Biochemist: The target is the S4 RNA-binding domain of tyrosine--tRNA ligase from Prochlorococcus marinus: AKAFYLFSKMEMCSSSSEARRQILGGGVRIDGKKIMDPNLEFHTPDDLIGKILQVGKKKFLRVST

The starting antibody Fv, numbered sequentially along each chain, is: VH: EVQLVQSGAEVKKPGSSVKVSCKASGYTLSDYYLSWVRQAPGQGLEWMGVILLLKDYTNYAQKFQGRVTITADESTSTAYMELSSLRSEDTAVYYCARQSIEEGDIFDYWGQGTLVTVSS VL: NFMLTQPHSVSESPGKTVTISCTRSSGSIRSFPVQWYQQRPGSAPTTVIYENNKRPSGVPDRFSGSIDSSSNSASLTISGLKTEDEADYYCQSSDARNSEWVFGGGTKLTVL

The two are predicted to dock like this:
Amino acid sequence: AKAFYLFSKMEMCSSSSEARRQILGGGVRIDGKKIMDPNLEFHTPDDLIGKILQVGKKKFLRVST
Amino acid sequence: EVQLVQSGAEVKKPGSSVKVSCKASGYTLSDYYLSWVRQAPGQGLEWMGVILLLKDYTNYAQKFQGRVTITADESTSTAYMELSSLRSEDTAVYYCARQSIEEGDIFDYWGQGTLVTVSS
Amino acid sequence: NFMLTQPHSVSESPGKTVTISCTRSSGSIRSFPVQWYQQRPGSAPTTVIYENNKRPSGVPDRFSGSIDSSSNSASLTISGLKTEDEADYYCQSSDARNSEWVFGGGTKLTVL
């Protein structure tokens, strides 16, 4: 699954278009690390478990199950 | 003004542990990722691990998994790095470094470094 | 799970231009931002380039950064070399999928 889709699906961004804009604009981090490619591939949703998703300065989600 | 002030130099024997402190001032310690980076004499920088206290999050480089523990105490604004089972190869300067939220992925403030010497 | 490879040393005369390379062993150089740090002897590192090509406030514009997808590398370019530029330089990047920060091995810049 691609980063822009995951951030939209997890409601970190309001839409896929918003997720793409935020990633390209430098507003998206995983475990404090900025991602710059909206098409960055994650092999499974399990790749995100335990990680901290971030959009902007204050919107955080710790991925758990 | 943001400052990171580390504990003083230590001399340790092989097989023992060391705990280096990093006292933060000028910002709220729990709100920022804080990493530990070491540098052996004449060698390069080596990332060891990170804490984000707000989210109860730590992560360690694979090389140090099982030997390093990074903690923080919000009430004293102090982070700690403990490295166990010390070997001569662990002789290094150990730095704490804060991750910026303003300027991308940089470590914007660094402690002064703590020399840990491991010798018999 | 990846390495950043830099030349061990470079040298150049004052006033000239030097380029320090940083090659990523796996994953694309363009997927995660590259930072560059300068370290003078006895001091903690300081940032000279972040997010591939941006300069923090106070860093002179003779420092520039770039990336090249075809060679999977980043470059730090210092023009108008000054003797005070003599230092160790480290690139740094990450892979958000494995949650590690990685520094390059470092390059000693000598200004002769």

All structures and outcomes here are computed predictions, untested by experiment.

With VH L52F, is predicted binding tightened or loosened?

Structural biologist: Tightened, by the look of the prediction. In CDR-H2, the leucine only grazes target I52, while phenylalanine rests against both I52 and F60. The larger ring probably covers this hydrophobic patch on the target's strands better. A few VL contacts drop away, but this mutant becomes the parent sequence.

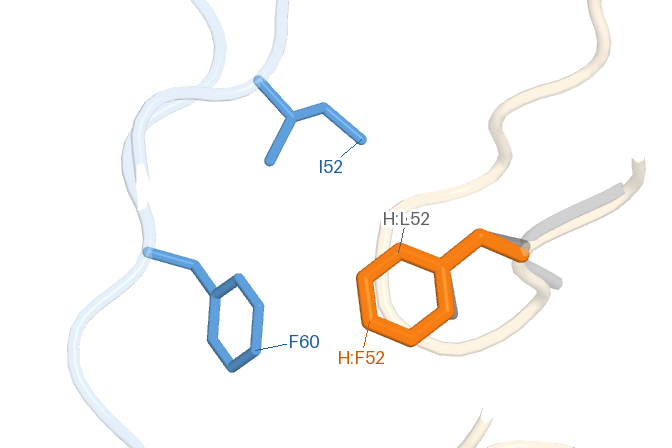
VH L52F beside target I52 and F60, with the old side chain gray, the new one orange and target residues blue. Here and below, any dashes link polar atoms that lie close in one sampled model; only those that persist from model to model count as bonds in the text.

Biochemist: Is the VH Y57I mutant predicted to bind more strongly than the parent sequence?

Structural biologist: No, it is modelled as weaker. The tyrosine hydrogen-bonds to target D31 and lies against D31, I52 and R62. Isoleucine keeps only I52, suggesting that this partly polar surface needs the ring's reach and its hydroxyl. Tyrosine stays.

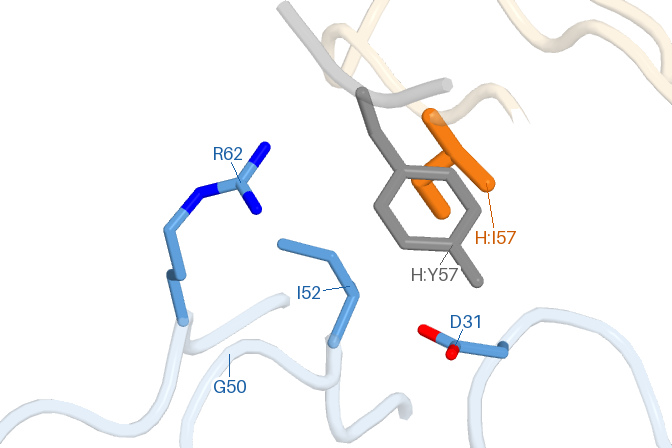
VH Y57I with target D31, G50, I52 and R62.

Biochemist: What would you expect VH K55Y, VH D105W and VL S99Q to do to binding?

Structural biologist: I would expect them to weaken it greatly. In the parent sequence, VH K55 contacts target I52, F60 and R62, VH D105 forms a salt bridge with target R29, and VL S99 makes only glancing contacts. The mutant cannot be placed reliably on the target, so there are no new contacts to show which substitution is responsible.

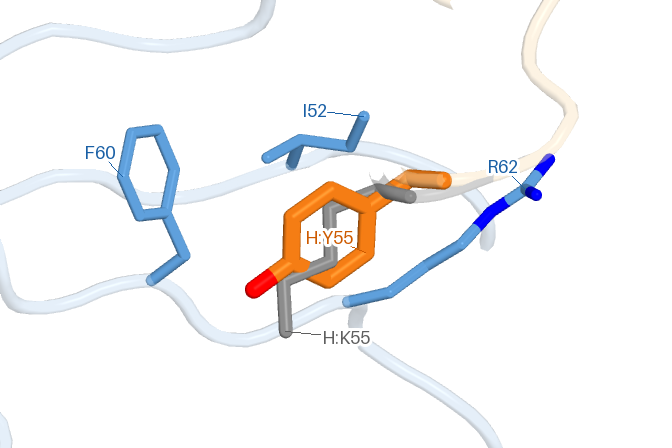
VH K55Y with target I52, F60 and R62.

Biochemist: Do VH K55A, VL F32M and VL E51Y reduce the predicted hold on the target?

Structural biologist: Yes, the modelled hold is reduced. VH A55 preserves the lysine's contacts, but VL M32 keeps only target I35, where phenylalanine also reaches L40. VL Y51 exchanges a salt bridge with target K34 for packing against K34 and M36. Either loss could matter, and none of the three is kept.

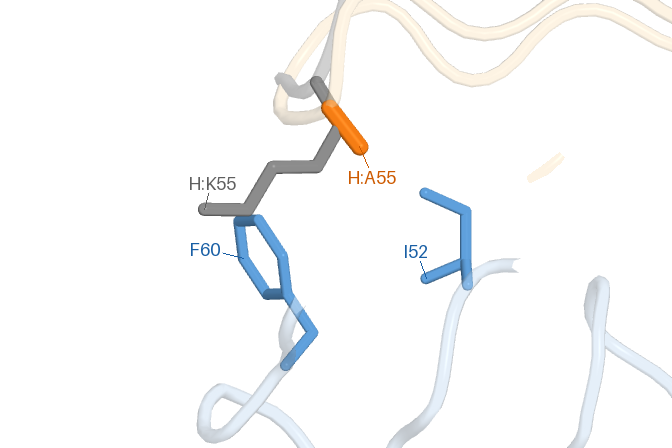
VH K55A with target I52 and F60.

Biochemist: Tighter or looser in the prediction after VH Y33A, VH Q99T and VL W101Y?

Structural biologist: Much looser, as computed. VH Y33 and VH Q99 both hydrogen-bond to the backbone of target G32, and VL W101 leans on target G32 and K33. No trustworthy arrangement emerges for the mutant. Disturbing three contacts with one loop may simply be too much.

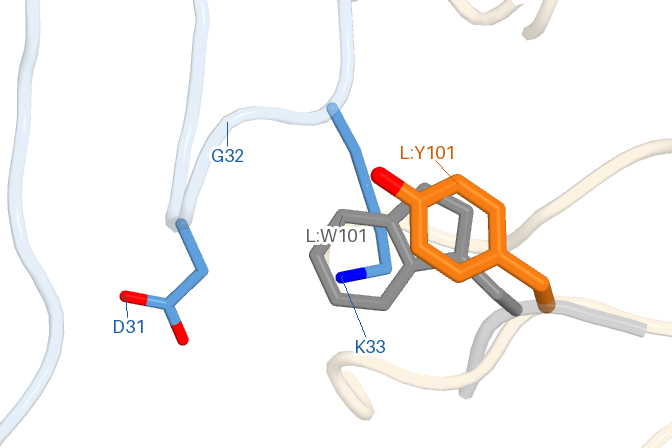
VL W101Y with target D31, G32 and K33.

Biochemist: With VL S94Y alone, is modelled binding tightened or loosened?

Structural biologist: Greatly loosened, the prediction suggests. This small CDR-L3 serine sits against target K33. A tyrosine may be hard to fit without moving its neighbours, though the mutant complex is too uncertain to show that. The serine stays.

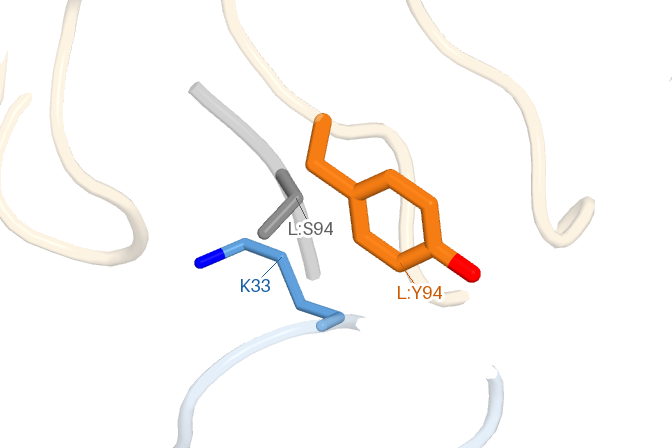
VL S94Y with target K33.

Biochemist: Is the mutant with VH L54F, VH G104A and VL F32Y a stronger predicted binder?

Structural biologist: No, it is computed to be about equivalent. VH F54 touches target F60 as the leucine does, VH A104 keeps the backbone hydrogen bond to target R29, and VL Y32 still covers target I35 and L40. The new residues seem to do the same jobs, and the parent sequence stands.

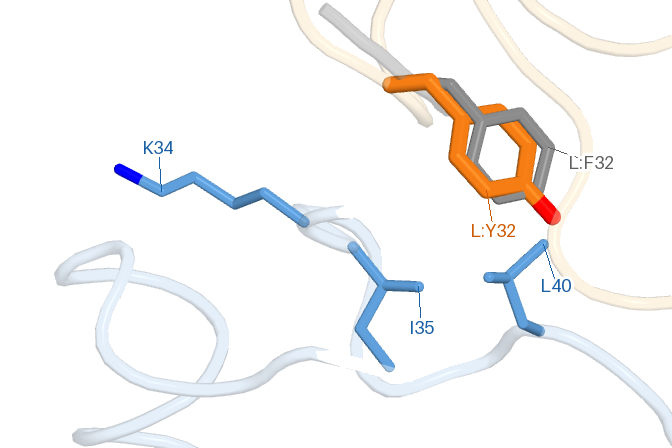
VL F32Y with target K34, I35 and L40.

Biochemist: What effect, if any, would you expect from VH F52Y, K55G and E102A?

Structural biologist: Weaker binding is the prediction. VH Y52 still meets target I52 and F60, but VH G55 loses the lysine's packing there and keeps only its backbone bond to target R62. VH A102 touches target K57 but cannot form the glutamate's salt bridge. Those two losses are plausible causes, and the set is dropped.

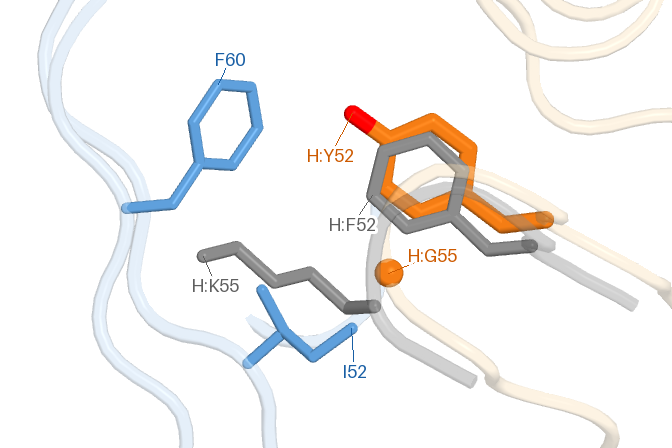
VH K55G and F52Y with target I52 and F60.

Biochemist: Does VL E51D reduce the modelled hold?

Structural biologist: No, the predicted hold is essentially unaffected. The shorter CDR-L2 acid retains the salt bridge with target K34 and adds contact with M36. Either length appears able to serve that lysine, and the glutamate remains.

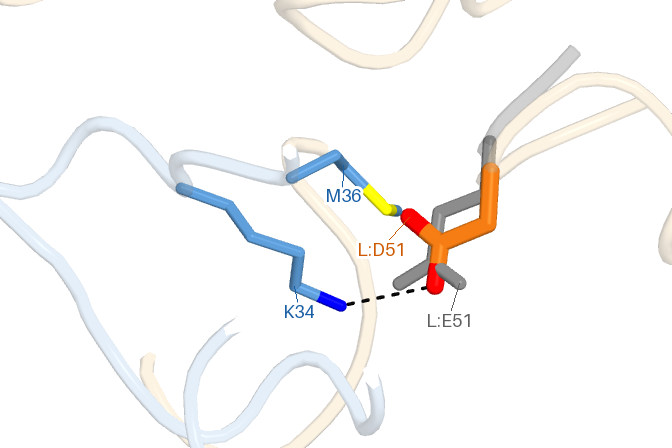
VL E51D with target K34 and M36.

Biochemist: Tighter or looser predicted binding after VL R97H?

Structural biologist: Neither, really, in the prediction. Both side chains lie against target L40 and F42. Histidine adds a hydrogen bond to the backbone of target E41, and its own backbone bonds to target K51. The contacts don't explain why that brings no gain. Arginine stays.

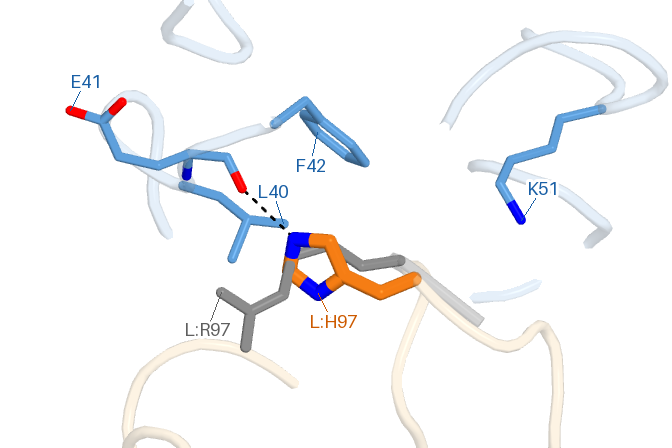
VL R97H with target L40, E41, F42 and K51.

Biochemist: With VH G104Q, VL N98W and VL W101Q, is computed binding tightened or loosened?

Structural biologist: Loosened, going by the prediction. VH Q104 keeps the backbone bond to target R29, and VL W98, like the asparagine, only brushes target K33 and K51. VL Q101 still meets target K33 but loses the tryptophan's contact with G32. Lost packing may contribute, but no substitution is isolated, and none is kept.

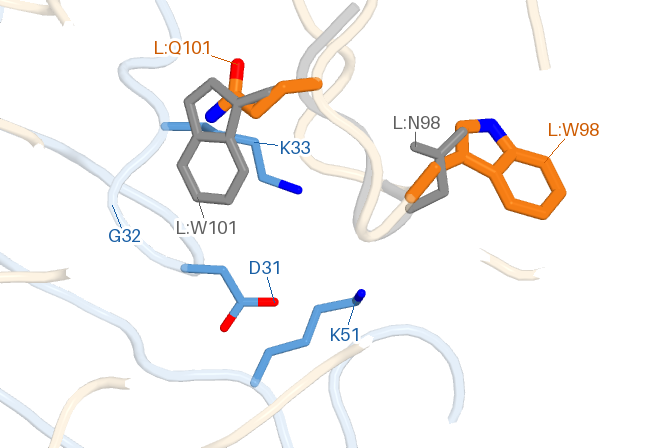
VL W101Q and N98W with target D31, G32, K33 and K51.

Biochemist: Is the mutant with VH I101T, VH E103D and VL W101D expected to bind more strongly?

Structural biologist: Yes, it is predicted to be stronger. VL D101 gives up the tryptophan's contact with target G32 but forms a salt bridge with K33. VH D103 gains a backbone bond to target R29, which the glutamate hardly reaches, while VH T101 remains peripheral. The new charge pair is an attractive explanation, though the three cannot be separated. All enter the parent sequence.

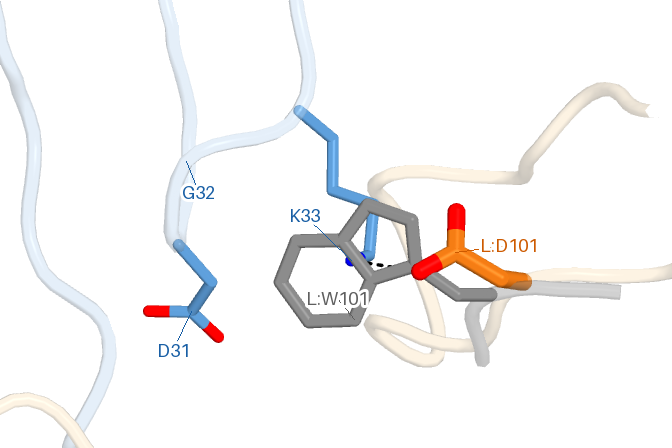
VL W101D with target D31, G32 and K33.

Biochemist: What would you expect from VH D105Q, VL F32Y and VL S94D?

Structural biologist: I would expect weaker binding. In this parent sequence VH D105 no longer has a stable target contact, and glutamine makes none either. VL Y32 retains target I35 and L40. VL D94 touches target K33 as the serine does, but VL D101 loses its packing on that lysine. Two acids may compete there. The set is dropped.

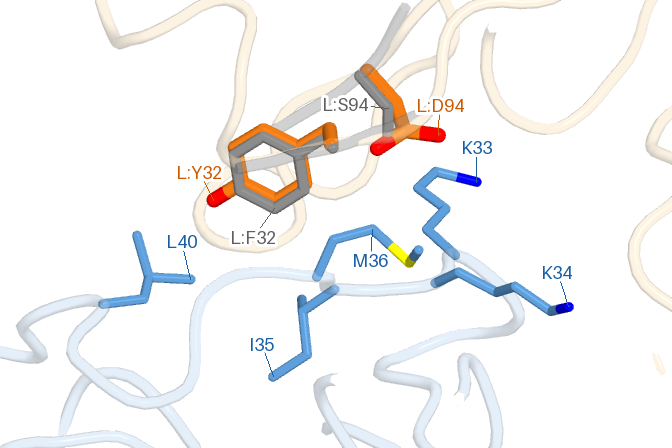
VL F32Y and S94D with target K33, K34, I35, M36 and L40.

Biochemist: Does VH D105Q by itself reduce the predicted hold?

Structural biologist: No, the modelled hold is about the same. Neither residue engages the target consistently, and the aspartate stays. That points to the VL pair as the previous mutant's problem. VL S94D is the likelier cause, since VL F32Y also appears in an earlier neutral mutant.

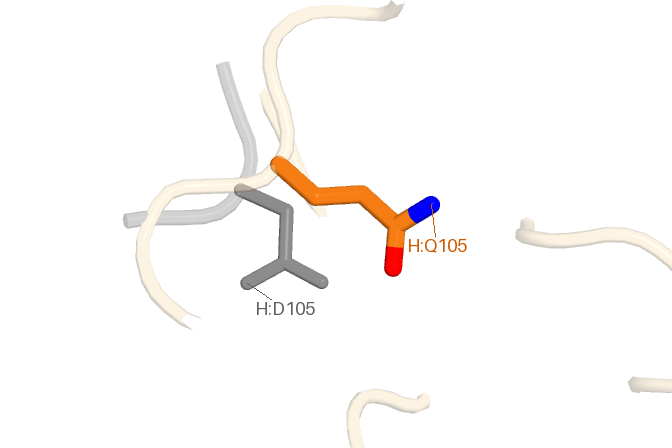
VH D105Q, with no target residue near enough to be drawn.

Biochemist: Tighter or looser in the prediction after VH E102Y, G104K and D105Q?

Structural biologist: Tighter, as modelled. In CDR-H3, VH Y102 gives up the salt bridge with target K57 and lies along G56 and K57. VH K104 makes a backbone bond to target R29, which the glycine by now only skims. VH Q105 here reaches target K34, packing against it and bonding to its backbone. Since VH D105Q alone is neutral, the gain seems to need at least one of its partners, perhaps to reseat the loop. All three carry forward.

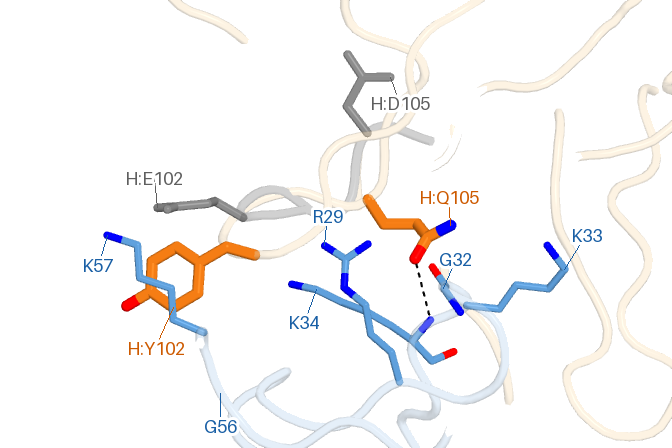
VH E102Y and D105Q with target R29, G32, K33, K34, G56 and K57.

Biochemist: With VH S100D, is predicted binding tightened or loosened?

Structural biologist: Tightened, by the look of the computed result. Both residues bond to target R29 through their backbone, so the contact changes lie nearby. VH T101 and VH Y102 now reach target F60, the latter leaving G56, and VH D103 gains a backbone bond to target R29. Aspartate may settle the loop and complement the arginine's charge, although no salt bridge appears. It joins the parent sequence.

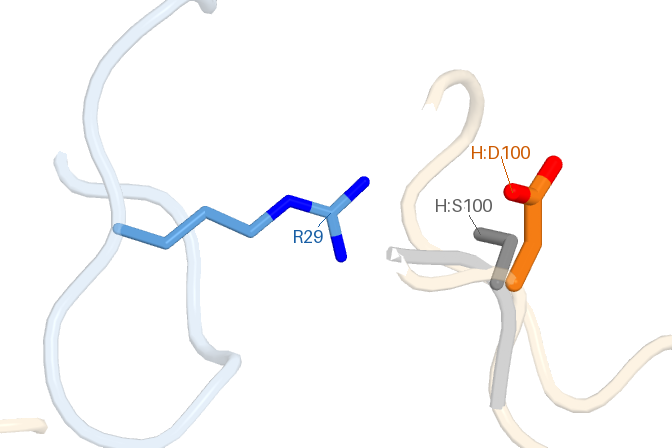
VH S100D with target R29.

Biochemist: Is VH D103E a stronger predicted binder than the parent sequence?

Structural biologist: No, it is modelled as roughly equivalent. The aspartate's backbone bonds to target R29 and K34, and glutamate keeps only the K34 bond. Neighbouring residues also hold R29, which may cushion the loss. Aspartate stays.

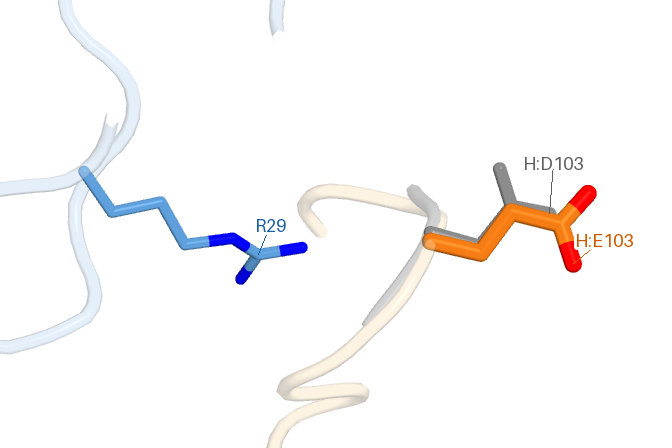
VH D103E with target R29.

Biochemist: What would you expect VL F32W, P33Y and S94Y to do to binding?

Structural biologist: Weaken it, according to the prediction. VL W32 adds target K33 and K34 to I35 and L40, VL Y33 keeps the proline's contacts with target K34 and M36, and VL Y94 adds a hydrogen bond to target D31. However, VL S31 loses its backbone pairing with target M36, VL A96 leaves target I30, and VH Y57 stops packing against target D31. The added bulk may gain contacts by displacing more useful ones, and the parent sequence is unchanged.

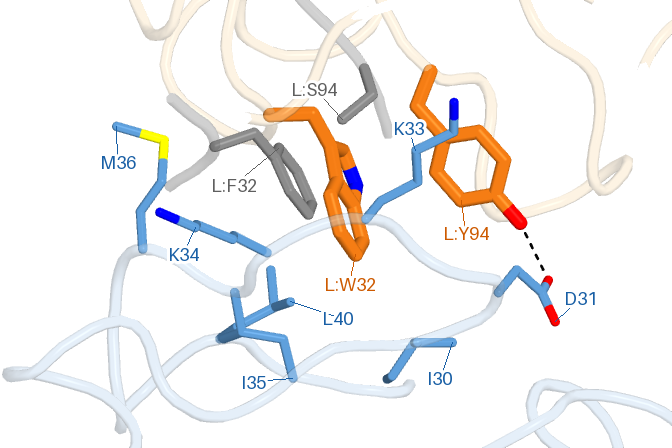
VL F32W and S94Y with target I30, D31, K33, K34, I35, M36 and L40.

Biochemist: Which design comes out best overall?

Structural biologist: The one carrying VH L52F, S100D, I101T, E102Y, E103D, G104K and D105Q, with VL W101D. It is predicted to bind far better than the start, with a confidently modelled interface: VH: EVQLVQSGAEVKKPGSSVKVSCKASGYTLSDYYLSWVRQAPGQGLEWMGVIFLLKDYTNYAQKFQGRVTITADESTSTAYMELSSLRSEDTAVYYCARQDTYDKQIFDYWGQGTLVTVSS VL: NFMLTQPHSVSESPGKTVTISCTRSSGSIRSFPVQWYQQRPGSAPTTVIYENNKRPSGVPDRFSGSIDSSSNSASLTISGLKTEDEADYYCQSSDARNSEDVFGGGTKLTVL

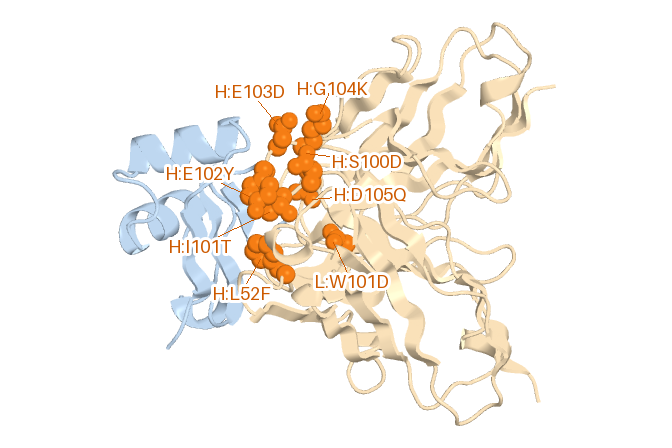
The final complex, with the target pale blue, the binder pale orange and side chains that differ from the start as orange spheres.

Biochemist: So what does this target want from a binder?

Structural biologist: The predictions favor aromatic cover for its hydrophobic patches: VH F52 on target I52 and F60, VH Y102 on target K57 and F60, and VL F32 on target I35 and L40. VH Y57 adds both a ring and a hydrogen bond to target D31.

Around the target loop from D31 to K34, they favor polar partners. VH Y33, Q99 and Q105 bond to its backbone, while the acids VL D101 and VL E51 pair with target K33 and K34, respectively. Target R29 is held by the backbone of VH D100, D103 and K104, so the shape of CDR-H3 probably matters alongside its charge.

They disfavor replacing VH Y57 with isoleucine, putting tyrosine or probably aspartate in place of the small VL S94, and changing several partners of target G32 at once. Extra bulk that dislodges existing contacts also looks worth avoiding, even when it touches more of the target.